# Changing a nanobody against acylphosphatase

The target is a bacterial acylphosphatase.

Target sequence: MCGRPGDDGDMRSAVDVTVTGRVQGVSFRYYADREADRLGVAGWVRNEPDGTVAAHVEGDPGAVAAFVRWCHDGPRLAHVEQVDVRDGTDQGLRSFGVR

Starting nanobody: QVQLVESGGGLVQPGGSLRLSCAASGFPFFVYAMNWVRQPPGKGLEWVSGISNDGSSTTYADSVEGRFTIIRDNDKKMVYLQMTSLKTEDTAVYYCAKDKTPVGPPTRDGSHLESEGQGTQVTVSS

All structures and outcomes described here are computed predictions that have not been checked by measurement.

## Pro28→Leu

What happens when leucine replaces Pro28 in the binder's first binding loop, CDR1 (numbering is sequential along each chain)? Predicted binding is far weaker. In the parent, meaning the best design so far, Pro28 rests against the target's strand residues Val15, Val85, Arg86 and Asp87. The candidate has no reliable placement, perhaps because the loop needs proline's compact, rigid ring. Pro28 stays.

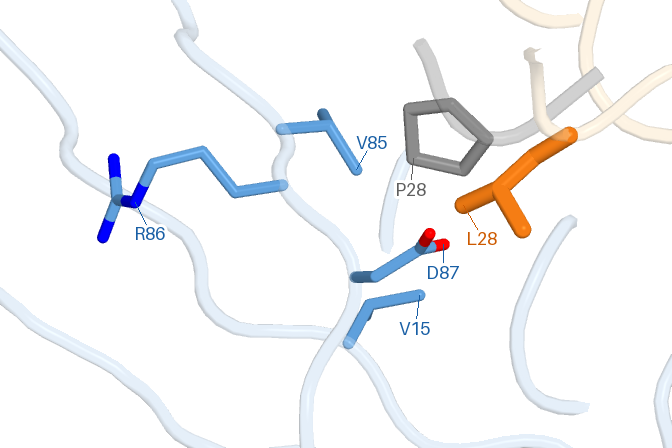
Pro28→Leu beside target Val15, Val85, Arg86 and Asp87, with the old side chain gray, the new one orange and target residues blue. These views use one predicted model apiece and draw its polar contacts as dashes; the description keeps to bonds found in a majority of the models.

## Phe30→Tyr and Tyr32→Ser

How does the binder fare with Phe30→Tyr and Tyr32→Ser together? It ranks far worse, and the parent stands. Phe30 lies in a mostly nonpolar patch formed by target Ser13, Val15, Pro61 and Val64, while Tyr32 only grazes target Val85. No dependable pose emerges for the candidate. The hydroxyl added at 30, the ring removed at 32, or both could be responsible.

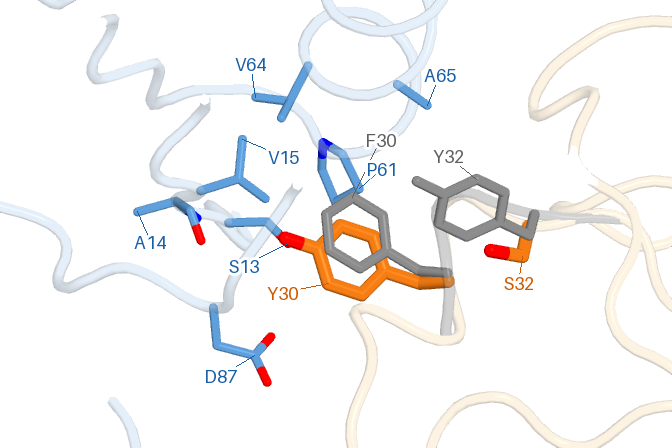
Phe30→Tyr and Tyr32→Ser laid onto the parent's pose, near target residues including Ser13, Val15, Pro61 and Val64.

## Phe30→Asp and Pro102→Asn

What if Phe30→Asp is paired with Pro102→Asn in the third loop, CDR3? The pair is predicted to be tolerated, ranking about level with the parent, but the binder sits differently. Phe30's nonpolar contacts give way to a salt bridge between Asp30 and target Arg69. Where Pro102 touches target Val68 and His72, Asn102 lies against target Val85 and hydrogen-bonds to the backbone of Val83 and Val85. These polar bonds may offset the lost packing. Neither change is kept.

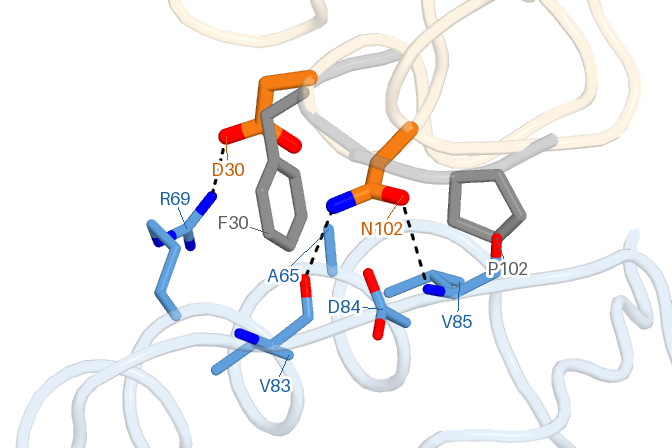
Phe30→Asp and Pro102→Asn near target Arg69, Val83 and Val85, with the parent laid onto the new pose.

## Val31→Leu

What does one more carbon do in the binder's Val31→Leu? Predicted binding is stronger. Val31 touches Val68 on the target's helix, whereas Leu31 spans from Ala65 on that helix to Val85 on a strand. Binder Pro102 also gains contact with target Val83 and Val85, plus a hydrogen bond from its backbone to target His72. The longer side chain probably fills the space between helix and strand better. This candidate becomes the parent.

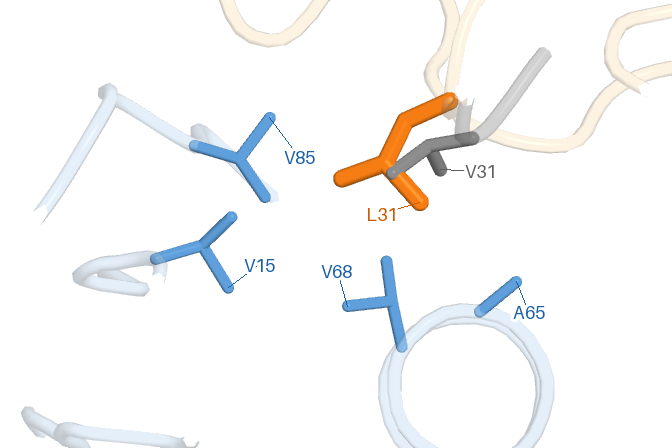
Val31→Leu among target Val15, Ala65, Val68 and Val85.

## Leu31→Trp

How does the same position respond to Leu31→Trp? The change is predicted to be severely damaging. Leucine fits against target Ala65 and Val85, but with tryptophan the binder cannot be placed with confidence. The double ring is presumably too bulky for a space that suits leucine, so Leu31 remains.

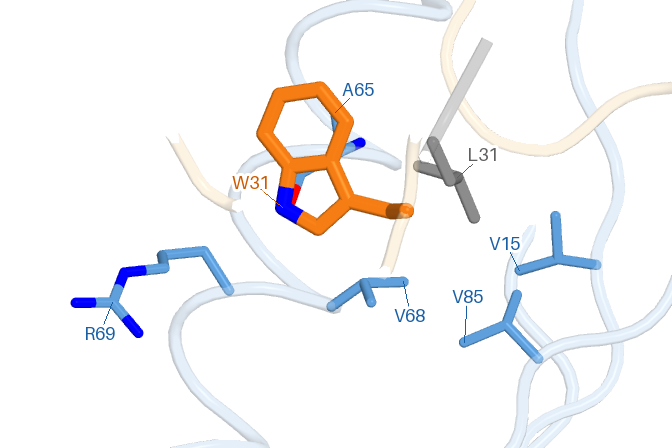
Leu31→Trp with target Val15, Ala65, Val68, Arg69 and Val85.

## Pro28→Ile

Where does the binder rank with Pro28→Ile? Far worse than the parent, which is retained. Ile28 still reaches target Val85, Arg86 and Asp87 but misses Val15. The effect spreads: Phe30 trades target Val15 for Ala65, Tyr32 loses target Val85, and Pro102 loses target Val83. This suggests that proline helps seat its neighbours as well as making contacts of its own.

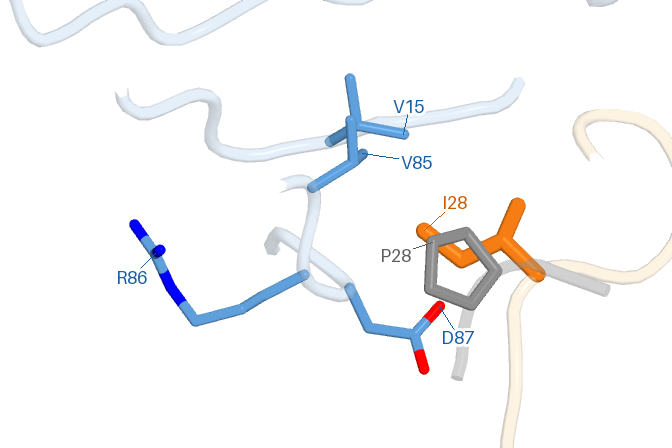
Pro28→Ile beside target Val15, Val85, Arg86 and Asp87.

## Asn53→His and Pro106→Leu

What comes of Asn53→His in CDR2 together with Pro106→Leu in CDR3? The candidate ranks better, and both changes are carried forward. Residue 53 only brushes target Ala65 before and after, and residue 106 has no lasting contact in either form. Elsewhere, Leu31 gains target Val15, while Pro102 stops packing against target His72 but keeps its hydrogen bond. The loops may have adjusted, but the contacts do not clearly explain the gain or assign it to either change.

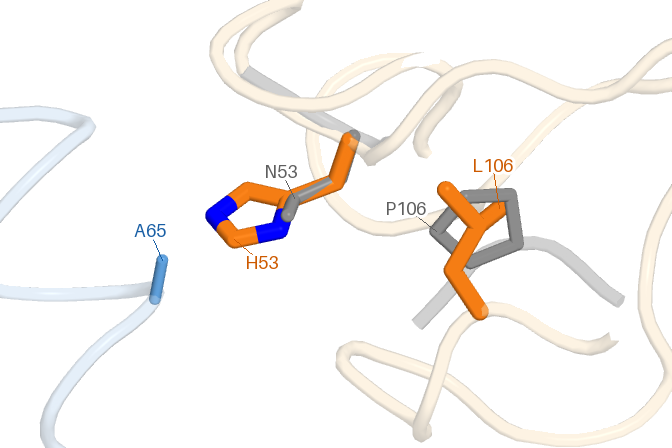
Asn53→His and Pro106→Leu, shown with target Ala65.

## Pro28→Met and Pro102→Met

What follows when the binder takes both Pro28→Met and Pro102→Met? It is expected to be a much weaker binder, and both prolines stay. In the parent, Pro28 covers the target's strands around Val15 and Val85, and Pro102 nestles against target Val68, Val83 and Val85. The candidate's pose is uncertain. Exchanging rigid rings for flexible chains may loosen both loops, though the two effects cannot be separated.

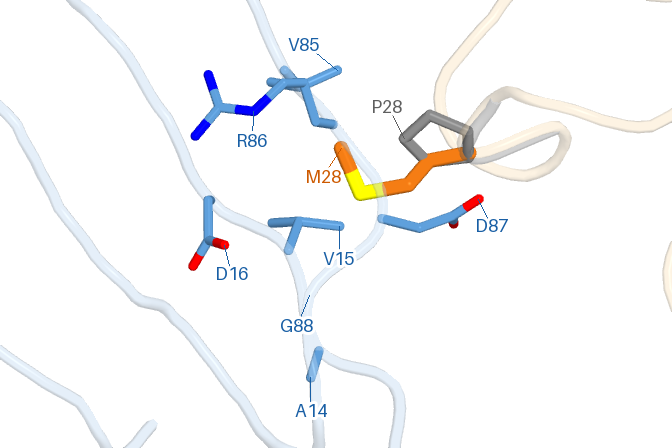
Pro28→Met laid onto the parent's pose, near target residues including Val15, Val85, Arg86 and Asp87.

## Tyr32→His and Gly110→Leu

How much do Tyr32→His in CDR1 and Gly110→Leu in CDR3 matter? Predicted binding is far stronger, making this the new parent. His32 leans on target Val85 just as Tyr32 does, and residue 110 makes no consistent contact before or after. The contacts therefore leave the gain unexplained. A smaller ring might fit better at 32, or leucine might restrain a loop that glycine leaves flexible.

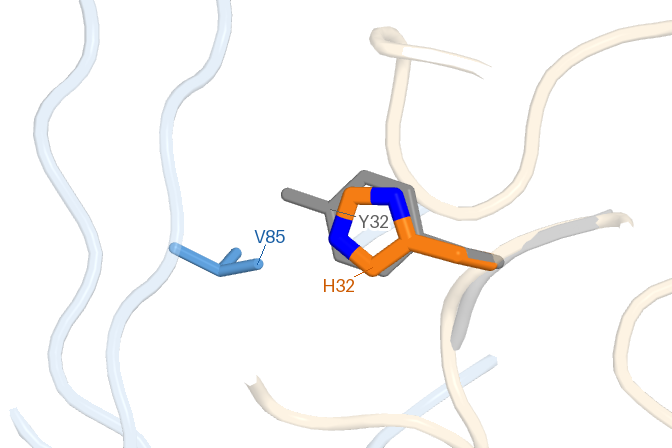
Tyr32→His next to target Val85.

## His32→Met and Val103→Ile

What about the binder changes His32→Met and Val103→Ile? The candidate ranks worse and is set aside. Met32 only skims target Val85, against which histidine sits closely. Ile103 meets the same target helix residues as valine: Ala65, Val68 and Arg69. The looser contact at 32 is a plausible cause, although isoleucine's extra bulk could also carry a cost.

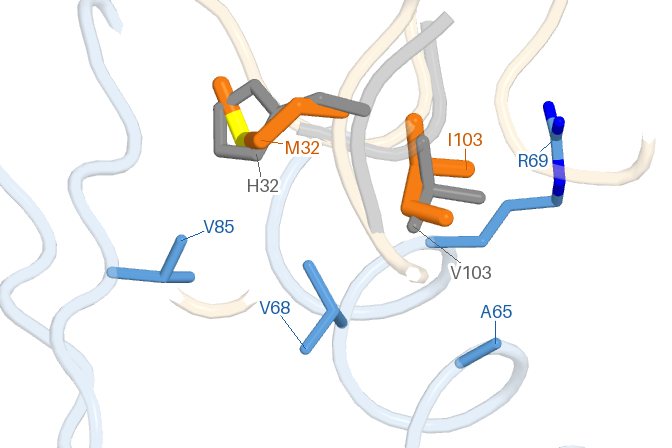
His32→Met and Val103→Ile with target Ala65, Val68, Arg69 and Val85.

## His32→Tyr and His112→Gly

What happens if His32→Tyr restores the binder's earlier ring alongside His112→Gly in CDR3? Predicted binding is weaker, so both histidines remain. Either ring at 32 contacts target Val85, and neither residue at 112 steadily touches the target, so the contacts offer no explanation. The result fits a preference for histidine at 32, but a new glycine could also make CDR3 floppier.

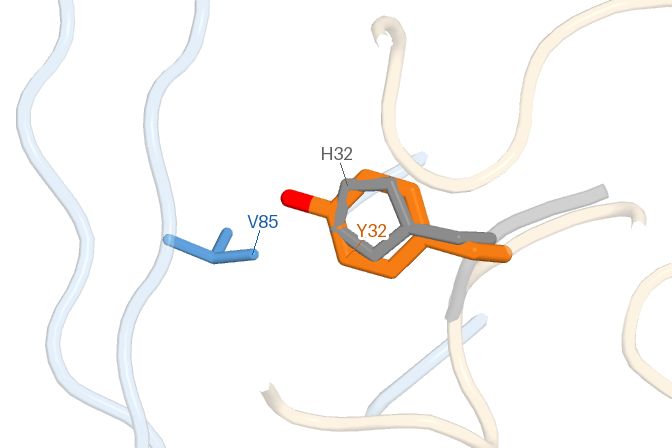
His32→Tyr next to target Val85.

## Gly26→Lys and Val103→Asp

How does the binder handle two new charges, Gly26→Lys and Val103→Asp? The pair is predicted to be highly damaging and is dropped. The parent's Gly26 lies at the fringe of the interface by target Asp87, while Val103 presses against target Ala65, Val68 and Arg69. Each new charge might seem to have an opposite partner nearby, yet no convincing pose results. Burying aspartate against the helix is a likely cost, though the lysine may contribute.

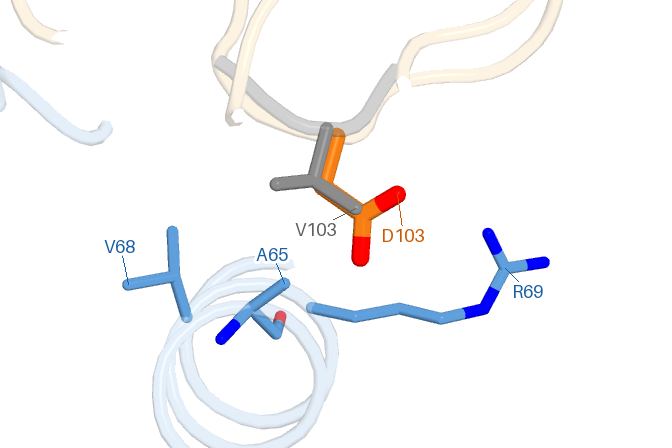
Val103→Asp facing target Ala65, Val68 and Arg69.

## Val103→Gln

What does the polar but uncharged Val103→Gln do on its own? The binder ranks far worse, and Val103 stays. Gln103 keeps valine's contacts with target Ala65, Val68 and Arg69. It even adds hydrogen bonds, from its side chain to Ala65's backbone and from its own backbone to Arg69. Those bonds probably fail to repay the cost of taking an amide out of water and immobilizing a long side chain.

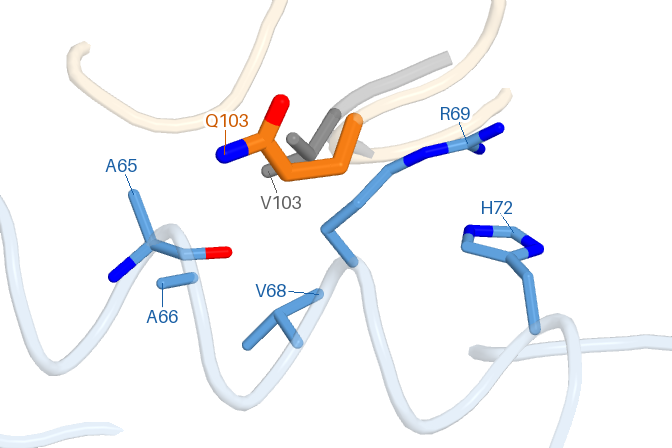
Val103→Gln with target Ala65, Ala66, Val68, Arg69 and His72.

## Phe30→Met and Leu31→Arg

How do the neighbouring CDR1 changes Phe30→Met and Leu31→Arg play out? Predicted binding is much weaker, leaving the parent in place. Phe30 and Leu31 together cover a largely hydrophobic surface that includes target Val15, Pro61, Val64, Ala65 and Val85. The candidate has no trustworthy placement. Arginine's charge seems ill suited to this surface, and methionine lacks phenylalanine's broad, flat face; either could matter.

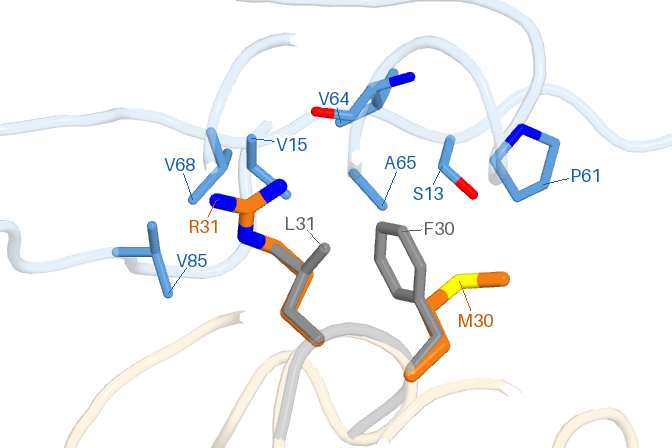
Phe30→Met and Leu31→Arg laid onto the parent's pose, near target residues including Val15, Pro61, Val64, Ala65 and Val85.

## Phe30→Tyr

What is the effect of the binder's Phe30→Tyr alone? It ranks worse, and Phe30 is retained. Tyr30 forms a hydrogen bond with target Ser13 and still lies against Ser13 and Pro61, but it loses phenylalanine's contacts with target Val15 and Val64. Accommodating the hydroxyl appears to draw the ring away from the valines, a loss that the new bond seems unable to cover.

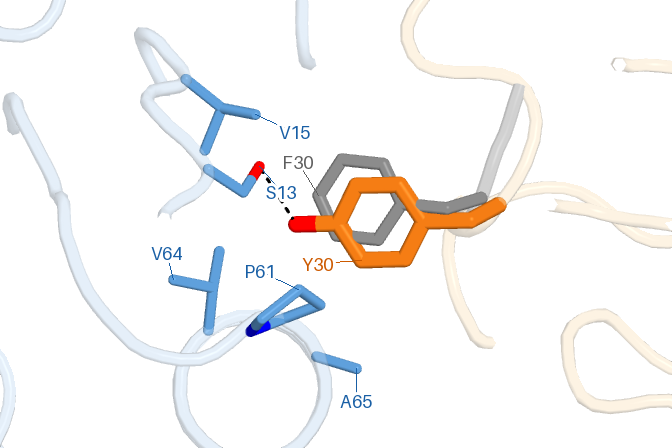
Phe30→Tyr among target Ser13, Val15, Pro61, Val64 and Ala65.

## Pro28→Met and Pro102→Thr

What if the binder combines Pro28→Met with Pro102→Thr? A far weaker binder is expected, so neither change is adopted. Met28 holds target Val85, Arg86 and Asp87 but loses Val15. Thr102 keeps target Val85 and the backbone hydrogen bond to His72 but loses Val68 and Val83. Binder Phe30 and Leu31 also part from target Val15, and His32 from target Val85. Again, replacing proline seems to disturb packing well beyond the changed positions.

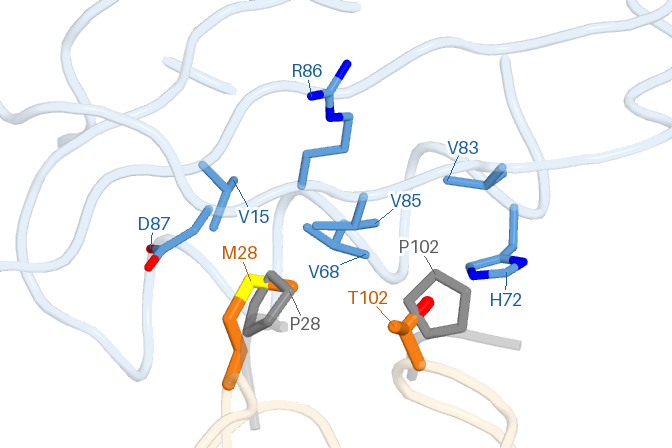
Pro28→Met and Pro102→Thr with target Val15, Val68, His72, Val83, Val85, Arg86 and Asp87.

## Phe27→Asn and Pro28→Lys

Where do Phe27→Asn and Pro28→Lys leave the binder? It ranks far worse, and the parent stands. The pose shifts, moving residue 27's faint contact from target Asp87 to Gly9, Arg12 and Ser13. Of proline's partners, Lys28 keeps only target Asp87, adding a hydrogen bond to the backbone of target Gly88. Leu31 gains target Ser13 and Pro61, and His32 hydrogen-bonds to target Asp87, but Phe30 loses target Ser13, Val15 and Val64. The new contacts apparently cannot replace the lost packing.

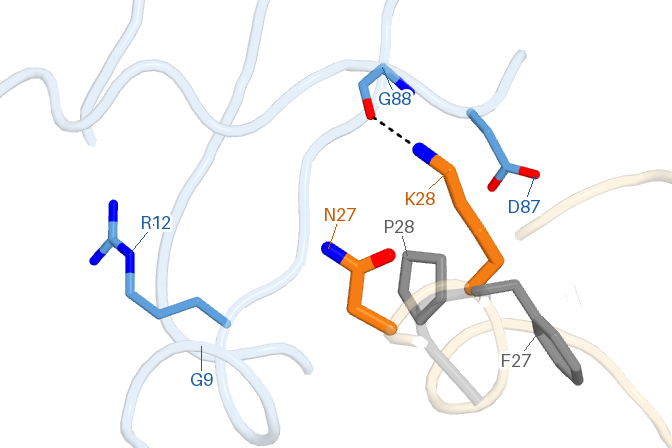
Phe27→Asn and Pro28→Lys near target Gly9, Arg12, Asp87 and Gly88, with the parent laid onto the new pose.

## The final design and what the predictions favor

The best design carries Val31→Leu, Tyr32→His, Asn53→His, Pro106→Leu and Gly110→Leu. It ranks far better than the start, and its interface is predicted with confidence.

Final sequence: QVQLVESGGGLVQPGGSLRLSCAASGFPFFLHAMNWVRQPPGKGLEWVSGISHDGSSTTYADSVEGRFTIIRDNDKKMVYLQMTSLKTEDTAVYYCAKDKTPVGPLTRDLSHLESEGQGTQVTVSS

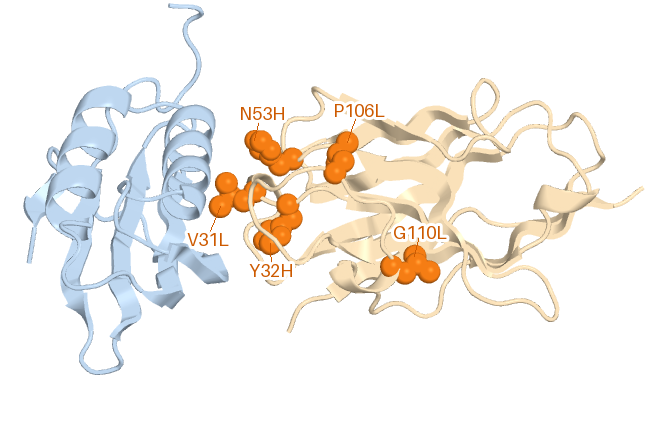
The whole final complex, with the target pale blue, the binder pale orange and side chains that differ from the start as orange spheres.

The predictions favor close, mostly nonpolar packing across the target's helix and neighbouring strands. In the binder's CDR1, that means a rigid proline at 28 against the strands, phenylalanine at 30 against target Val15, Pro61 and Val64, and a medium-sized leucine at 31 linking target Val15, Ala65 and Val85. Histidine at 32, against target Val85, appears preferable, although it is never tested alone.

In CDR3, they favor proline at 102 between target Val68, Val83 and Val85, with its backbone bonded to His72, and a small hydrophobic valine at 103 against the helix. Binder His53, Leu106 and Leu110 accompany gains while making little or no contact, and their individual worth is unknown.

The predictions argue against replacing Pro28, crowding position 31, or putting polar or charged side chains on the nonpolar patches. On this surface, a new hydrogen bond is generally not expected to make up for a snug hydrophobic fit.